Side-chain changes in a minibinder against a CopG domain protein

The target is a bacterial ribbon-helix-helix protein, CopG domain-containing.

Target sequence: MARVPITVYLQPDQLAGIERRAAQVGKQRSAWVADTLVRALDDELLPLDEILLDQLTKMRASVELLVEGQAGHGPKGKAGLAEIRQRGRDLAARMLAEARERVGR

Starting binder sequence: MIKKLKKVSKKTKKLIKKKASKNIKKVIMEQFDSLLDALDNFDEKALANPVRREKEEDVLKSAENLLKTVEN

In silico complex, binder last:
Amino acid sequence: MARVPITVYLQPDQLAGIERRAAQVGKQRSAWVADTLVRALDDELLPLDEILLDQLTKMRASVELLVEGQAGHGPKGKAGLAEIRQRGRDLAARMLAEARERVGR
Amino acid sequence: MIKKLKKVSKKTKKLIKKKASKNIKKVIMEQFDSLLDALDNFDEKALANPVRREKEEDVLKSAENLLKTVEN
Repeated sequence: MARVPITVYLQPDQLAGIERRAAQVGKQRSAWVADTLVRALDDELLPLDEILLDQLTKMRASVELLVEGQAGHGPKGKAGLAEIRQRGRDLAARMLAEARERVGR
Repeated sequence: MIKKLKKVSKKTKKLIKKKASKNIKKVIMEQFDSLLDALDNFDEKALANPVRREKEEDVLKSAENLLKTVEN
């Protein structure tokens, strides 16, 4: 299948970075760019996908902490809410990192 | 509140099945399934604590906002 050329305009430091990355793997500049664009098409994490992963892991963390608290006495008052929210953020960050690793970052 | 959260989450999962890219669809669906499983373990009667009620409301708002995002 025939390939079609495209033209892009880059700042000099952006082009230098592309050339460096291509050289690191022993590829011509154009081959590296084409391979990178193809991978982006096939493996791109769309803005919606990023929102989904972020929000779902935060919701999972929140629900799991609520379920955990059913067995014991959770924090109360404003300090208790801040503690639950902080634990939720920490758990959500771990869940998000795990999910991103499975997607192939 | 848990019934509404489950309903919203299931609706969002159904819409995402049609929209998510193939590369991450499996991982996204696993997140939904894990969320729904956690909700099945949830005993709403045990959460009379006002601090936890506020957290439940936060989670419901997040689920509703996500549904709105997916619908648009």

All structures and binding outcomes described here are computed predictions, not measurements.

1. The first variant makes two changes in binder helix 4, V51E and L66K. V51 rests against target L81, and binder L66 lies among target L52, Q55 and L56. Predicted affinity falls relative to the starting design, which is kept. The variant cannot be placed reliably on the target, so its contacts are unknown. Putting charges beside leucines plausibly costs hydrophobic packing, but either change could be responsible.

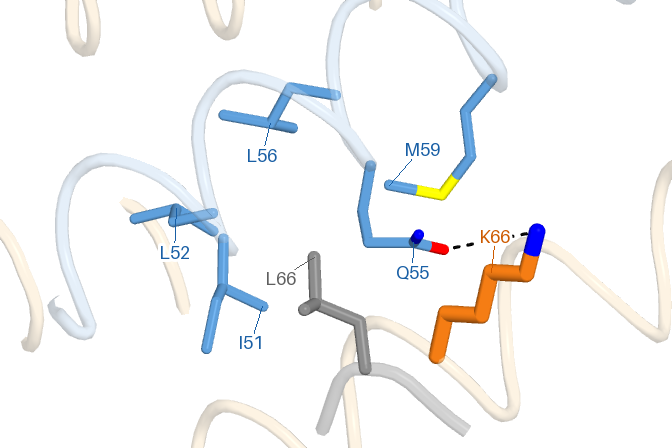
Binder change L66K, with the old side chain in gray, the new one in orange, and target I51, L52, Q55, L56 and M59 in blue. Here and below, any dashes link polar atoms that lie close in one sampled model; the text goes by what most predictions agree on, which may be fewer bonds.

2. Q31K in helix 2 comes with E54D in helix 4. Binder Q31 touches target L56 and hydrogen-bonds to target R60, while E54 only grazes target L81. The pair is disfavored by the calculation and dropped. No dependable bound arrangement emerges. Lysine cannot accept a hydrogen bond from arginine and would repel it, which makes Q31K the likelier cause, though it is not tested alone.

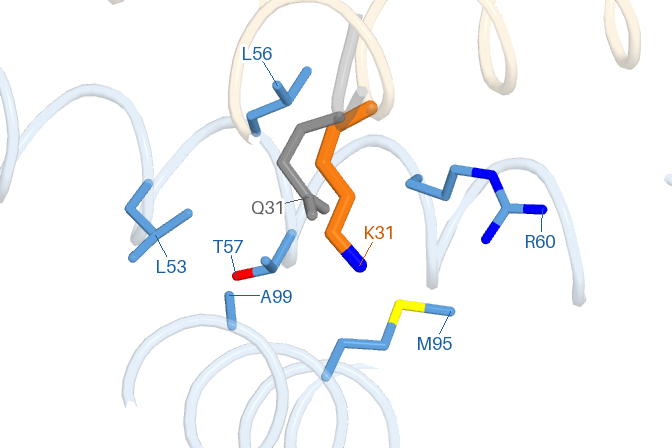
Binder change Q31K, shown with target residues including L56, T57 and R60.

3. This variant combines I16V in helix 1 with V27L in helix 2. Binder I16 contacts target L52, and V27 sits against target A99, R102 and V103. Together the changes are predicted to destabilize the complex, so the starting design stays. The binding geometry is too uncertain to read. Both swaps preserve hydrophobicity, suggesting that size or shape matters at one or both sites.

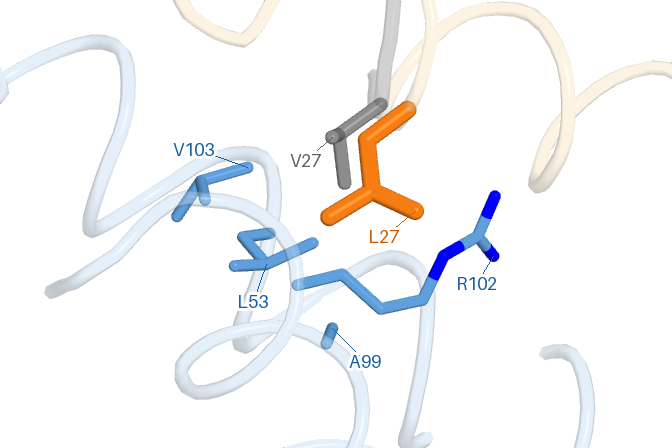
Binder change V27L beside target L53, A99, R102 and V103.

4. I16T alone replaces the helix 1 isoleucine that leans on target L52. Predicted affinity decreases, and the change is discarded. There is no trustworthy placement to inspect, but this time the effect belongs to a single position. Threonine is smaller and more polar, so a full-sized hydrophobic residue probably covers L52 better, which would also fit the variant containing I16V.

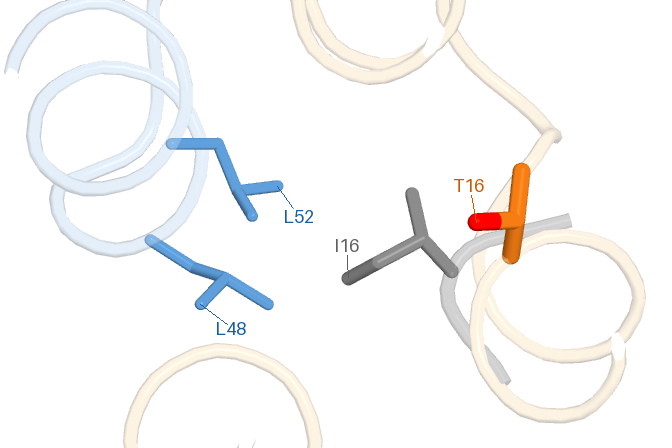
Binder change I16T near target L48 and L52, with the variant superimposed on the earlier design's pose.

5. S34L in helix 2 is paired with R52Y in helix 4. Binder S34 touches target R60, and R52 lies against target L66 and G69. The modelled interface improves, making this the best design so far. L34 still meets R60, while Y52 contacts target L65, E68, G69 and I84 and hydrogen-bonds to E68. Binder V51 and A63 also gain contacts with target G80 and M59, respectively. Leucine may suit the nonpolar stem of the arginine, and the ring may cover its patch more fully, but the credit cannot be divided.

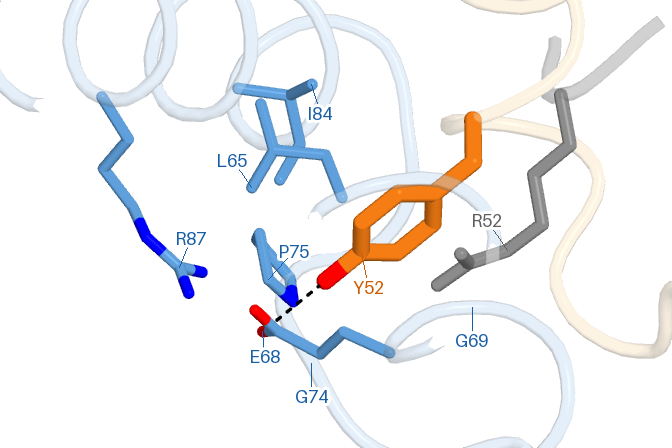
Binder change R52Y with target residues including L65, E68, G69 and I84, the old binder superimposed on the new pose.

6. I24H in helix 2 accompanies Y52F. Binder I24 touches target L45, D49 and V103, and Y52 has the packing and the hydrogen bond to target E68 just described. Predicted affinity is about level with the best design so far, and neither change is kept. H24 loses L45, while F52 sits against target L66, G69 and I84 without the hydrogen bond. Unless the effects cancel, neither the tyrosine hydroxyl nor the L45 contact seems essential.

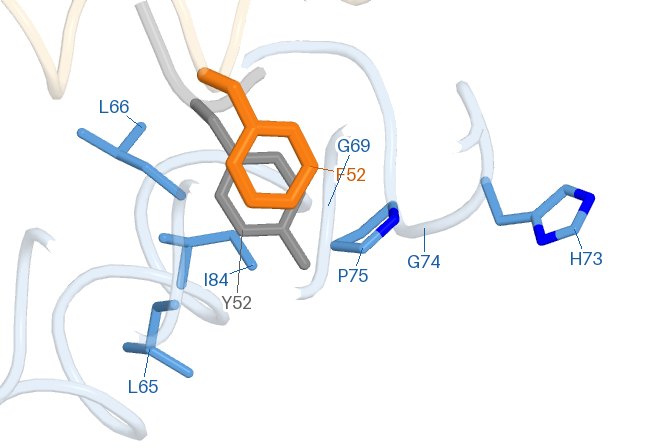
Binder change Y52F among target residues including L65, L66, G69 and I84.

7. L39V shortens a helix 2 residue that contacts target V63. The calculation shows no real preference, so leucine stays. V39 still reaches V63, although some contacts elsewhere disappear, including that of binder L35 with the same valine. A smaller hydrophobic side chain appears adequate here.

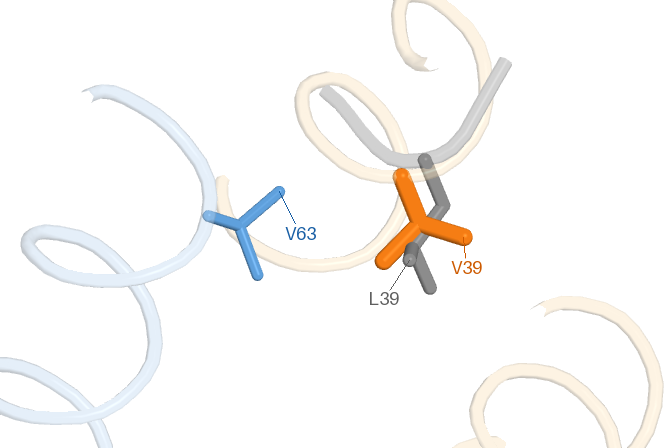
Binder change L39V opposite target V63.

8. I24A in helix 2 is combined with E56M in helix 4. Binder I24 lies against target L45, D49 and V103, and E56 against target L66. Predicted affinity rises sharply, and this becomes the best design so far. A24 keeps D49 and V103, and M56 settles on target V63. In the binder's loop, S21 gains a contact with target L46 and a backbone hydrogen bond to D49, and N23 bonds to the backbone of target D43, while a few contacts elsewhere are lost. Methionine probably suits the nonpolar surface better than a carboxylate, and alanine may let the loop approach, but neither change is isolated.

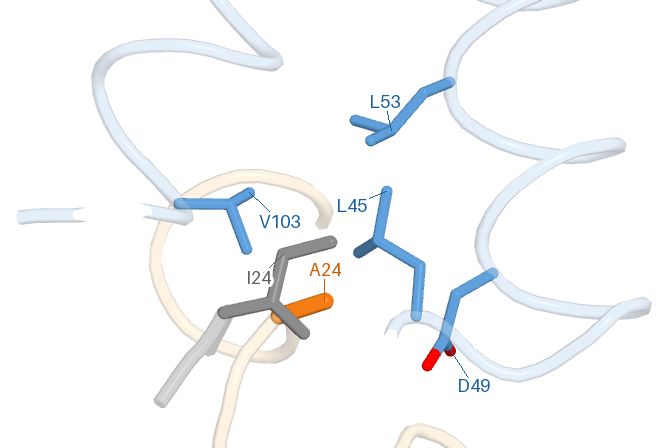
Binder change I24A with target L45, D49, L53 and V103.

9. K55V replaces a helix 4 lysine that hydrogen-bonds to target S62, touches target L66 and I84, and sits close to target R85. The change is predicted to stabilize the complex and is carried forward. Of those contacts, V55 retains only target L66, and binder Q31 loses its packing against target R60. Relief of the repulsion between lysine and R85 likely outweighs the lost interactions, so fewer contacts need not mean weaker predicted binding.

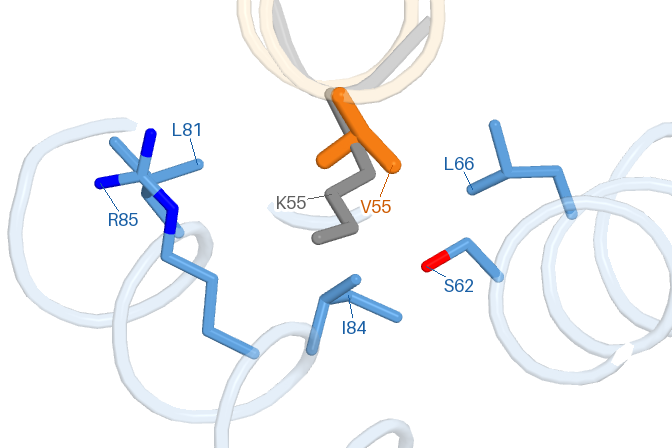
Binder change K55V with target S62, L66, L81, I84 and R85.

10. F32V in helix 2 comes with S62F in helix 4. Binder F32 contacts target L56, and binder S62 contacts target M59. The modelled interface is about as good as before, and the pair is not adopted. V32 still touches L56, and F62 reaches target K58 as well as M59. Both sites may tolerate a range of sizes, or a gain at one may offset a loss at the other.

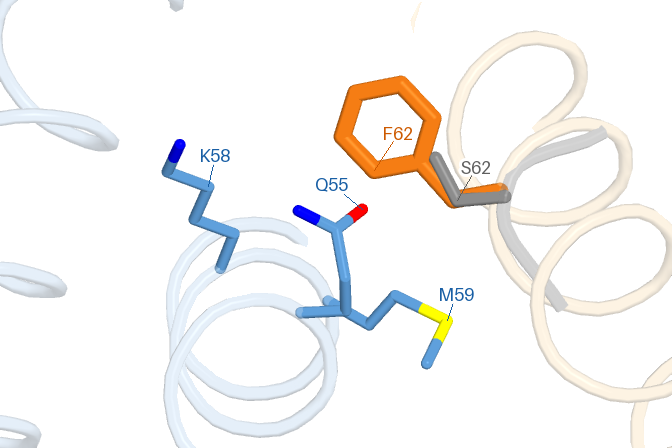
Binder change S62F alongside target Q55, K58 and M59.

11. N41M alters the end of helix 2, where the binder's backbone hydrogen-bonds to target Q70. Predicted affinity holds steady, so asparagine remains. M41 preserves that bond, which needs no particular side chain, and adds a contact with target V67, while binder N23 stops packing against target D42. The added hydrophobic contact brings no evident net benefit.

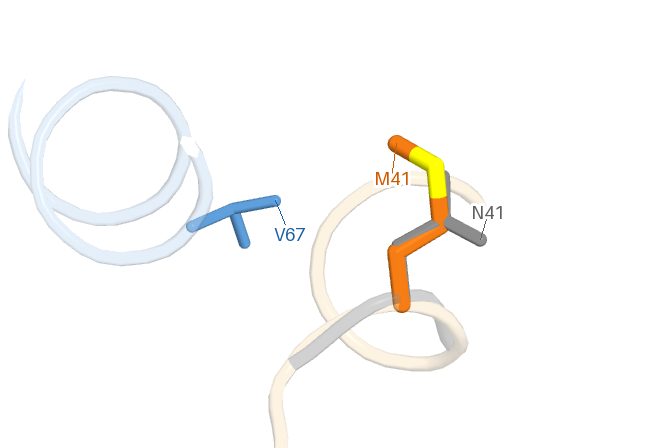
Binder change N41M next to target V67.

12. Q31Y and L39K both fall in helix 2. Binder Q31 touches target L56 and hydrogen-bonds to target R60, and L39 rests on target V63. The modelled interface deteriorates, and both changes are dropped. Y31 contacts target L56, T57 and A99 and bonds to the backbone of target M95 instead of to R60. K39 hardly reaches V63, and binder L35 and L66 lose target R60 and L56, respectively. The cost could come from the missing R60 bond, the bulky ring, or a charge facing a nonpolar residue.

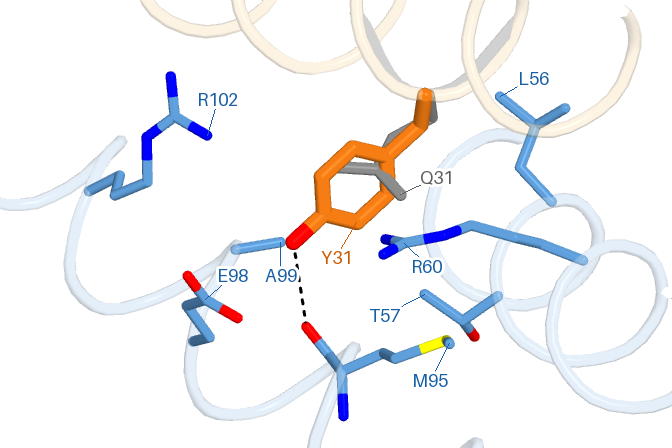
Binder change Q31Y with target residues including L56, T57, R60, M95 and A99.

13. K22T, in the loop after helix 1, is paired with E30Q in helix 2. Binder K22 has no consistent partner on the target, whereas E30 forms a salt bridge with target R102. Predicted affinity is essentially unchanged, and the variant is set aside. T22 also lacks a partner, Q30 only brushes R102, and binder S21 loses its links to target L46 and D49. The salt bridge may be worth little because water competes for both charges.

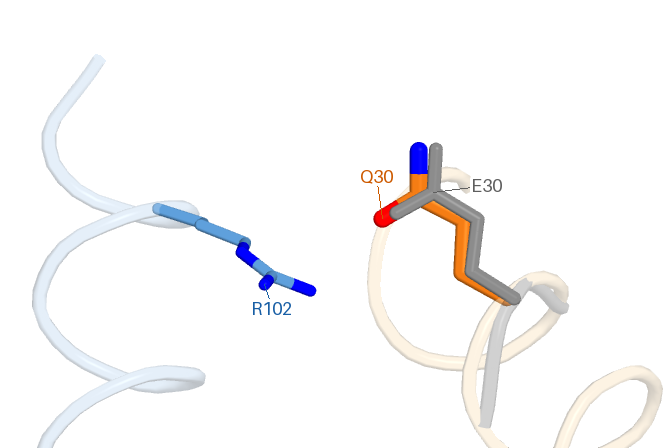
Binder change E30Q facing target R102.

14. F32M exchanges the helix 2 ring that lies on target L56 for a flexible side chain. The calculation rates the two about equally, and phenylalanine is retained. M32 keeps the L56 contact, while binder Q31 and T69 pick up target T57 and I51, respectively. Together with the variant containing F32V, this suggests that nonpolar contact here need not be aromatic.

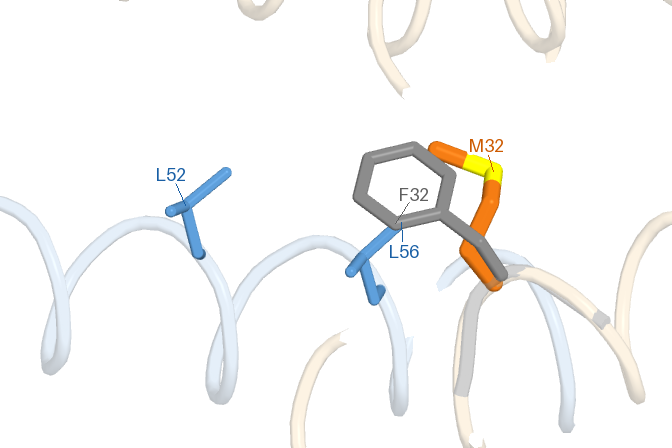
Binder change F32M near target L52 and L56.

15. L39V returns, now in a binder carrying A24, V55 and M56, where L39 still contacts target V63. Predicted affinity stays about where it was, leaving the best design so far in place. V39 holds on to V63, binder L35 again loses it, N41 gains target V67, and N23 loses target D42. Valine thus seems an acceptable substitute in both backgrounds.

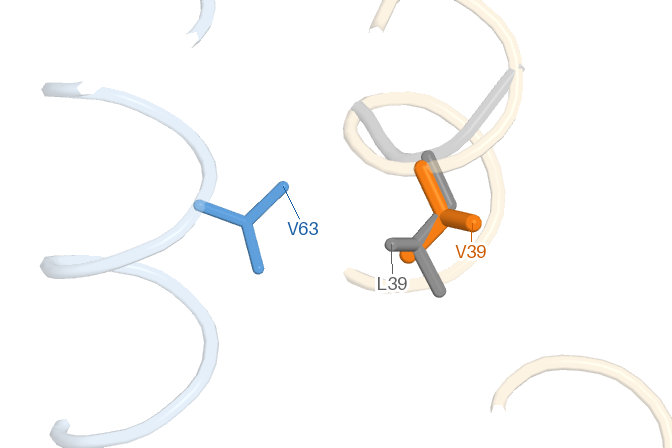
Binder change L39V, drawn with target V63.

16. I28V in helix 2 is combined with L66N in helix 4. Binder I28 touches target D49, L52 and L53, and binder L66 touches target L52, Q55 and L56. The pair is neutral in the calculation and is not kept. V28 retains only L53, and N66 loses L56. New contacts elsewhere, such as binder I16 with target L48 and binder V70 with target L52, may compensate. Binder position 66 can apparently take a neutral polar residue, so the first variant's result may reflect the lysine or V51E.

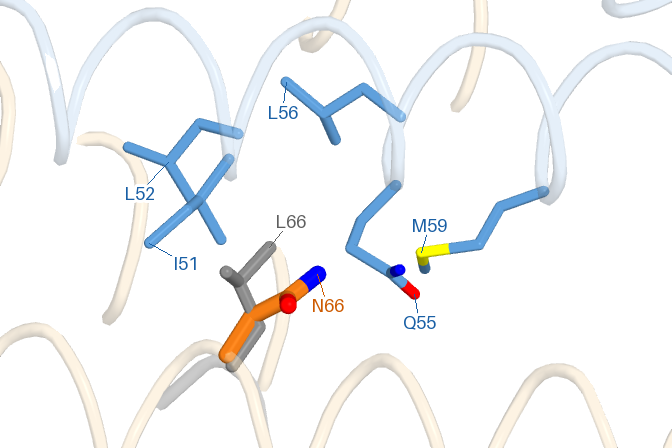
Binder change L66N with target I51, L52, Q55, L56 and M59.

17. A38L in helix 2 comes with V70A near the end of helix 4. Binder A38 contacts target V63, and V70 only skims target L48 and L52. The modelled interface neither improves nor deteriorates appreciably, so neither change is taken. L38 meets target R60 and E64 instead of V63, A70 has no lasting contact, and binder M56 gains target L66. The leucine appears to trade one contact surface for another of similar value.

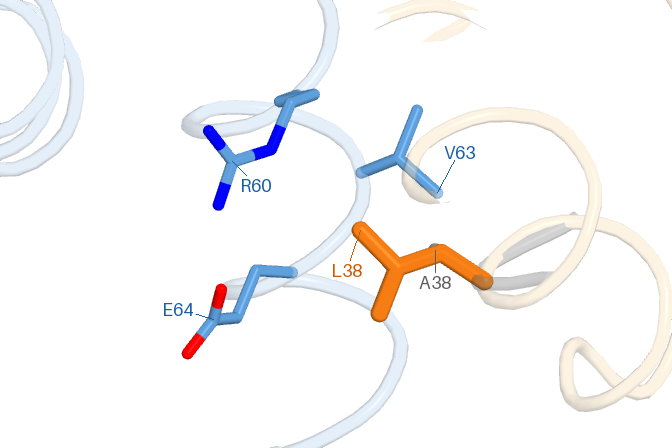
Binder change A38L beside target R60, V63 and E64.

The best design overall is variant 9, which carries I24A, S34L, R52Y, K55V and E56M. Its predicted affinity is far higher than that of the starting design, and its interface is modelled with confidence.

Final binder sequence: MIKKLKKVSKKTKKLIKKKASKNAKKVIMEQFDLLLDALDNFDEKALANPVYREVMEDVLKSAENLLKTVEN

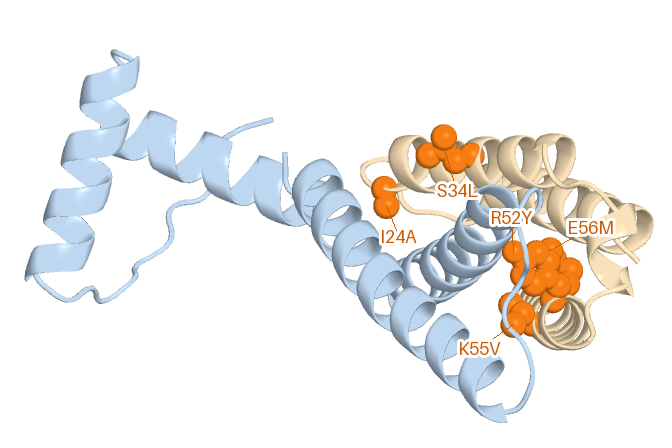
The whole final complex, with the target in pale blue, the binder in pale orange, and side chains that differ from the start as orange spheres.

Against this target, the predictions favor a largely hydrophobic face on binder helices 2 and 4. Binder I28, F32, L35, L39, F42, V59 and L66, helped by I16 from helix 1, follow the strip formed by target L52, L56, M59, V63, L66 and V67. The clearest pattern lies around target V63 and L66, where every improved variant replaces a charged binder residue with an uncharged one: an aromatic ring at 52, valine at 55 or methionine at 56. Only K55V is shown to help by itself, since Y52 arrives with leucine at 34 and M56 with a small alanine at 24.

The favored design also keeps polar partners for the target's charges, with binder Q31 bonding to target R60, binder S21 to target D49, and binder E54 and D58 pairing with target R85. Binder positions 32 and 39 accept other nonpolar side chains, the E30 salt bridge appears dispensable, and variants with more bulk at binder 38, 41 or 62 offer no predicted gain.

The predictions argue against a small polar residue at binder 16 and against lysine at binder 55, close to target R85. With less certainty, because the changes come in pairs, they also disfavor lysine or tyrosine in place of binder Q31, leucine at 27, and new charges at binder 39, 51 or 66, which face hydrophobic parts of the target.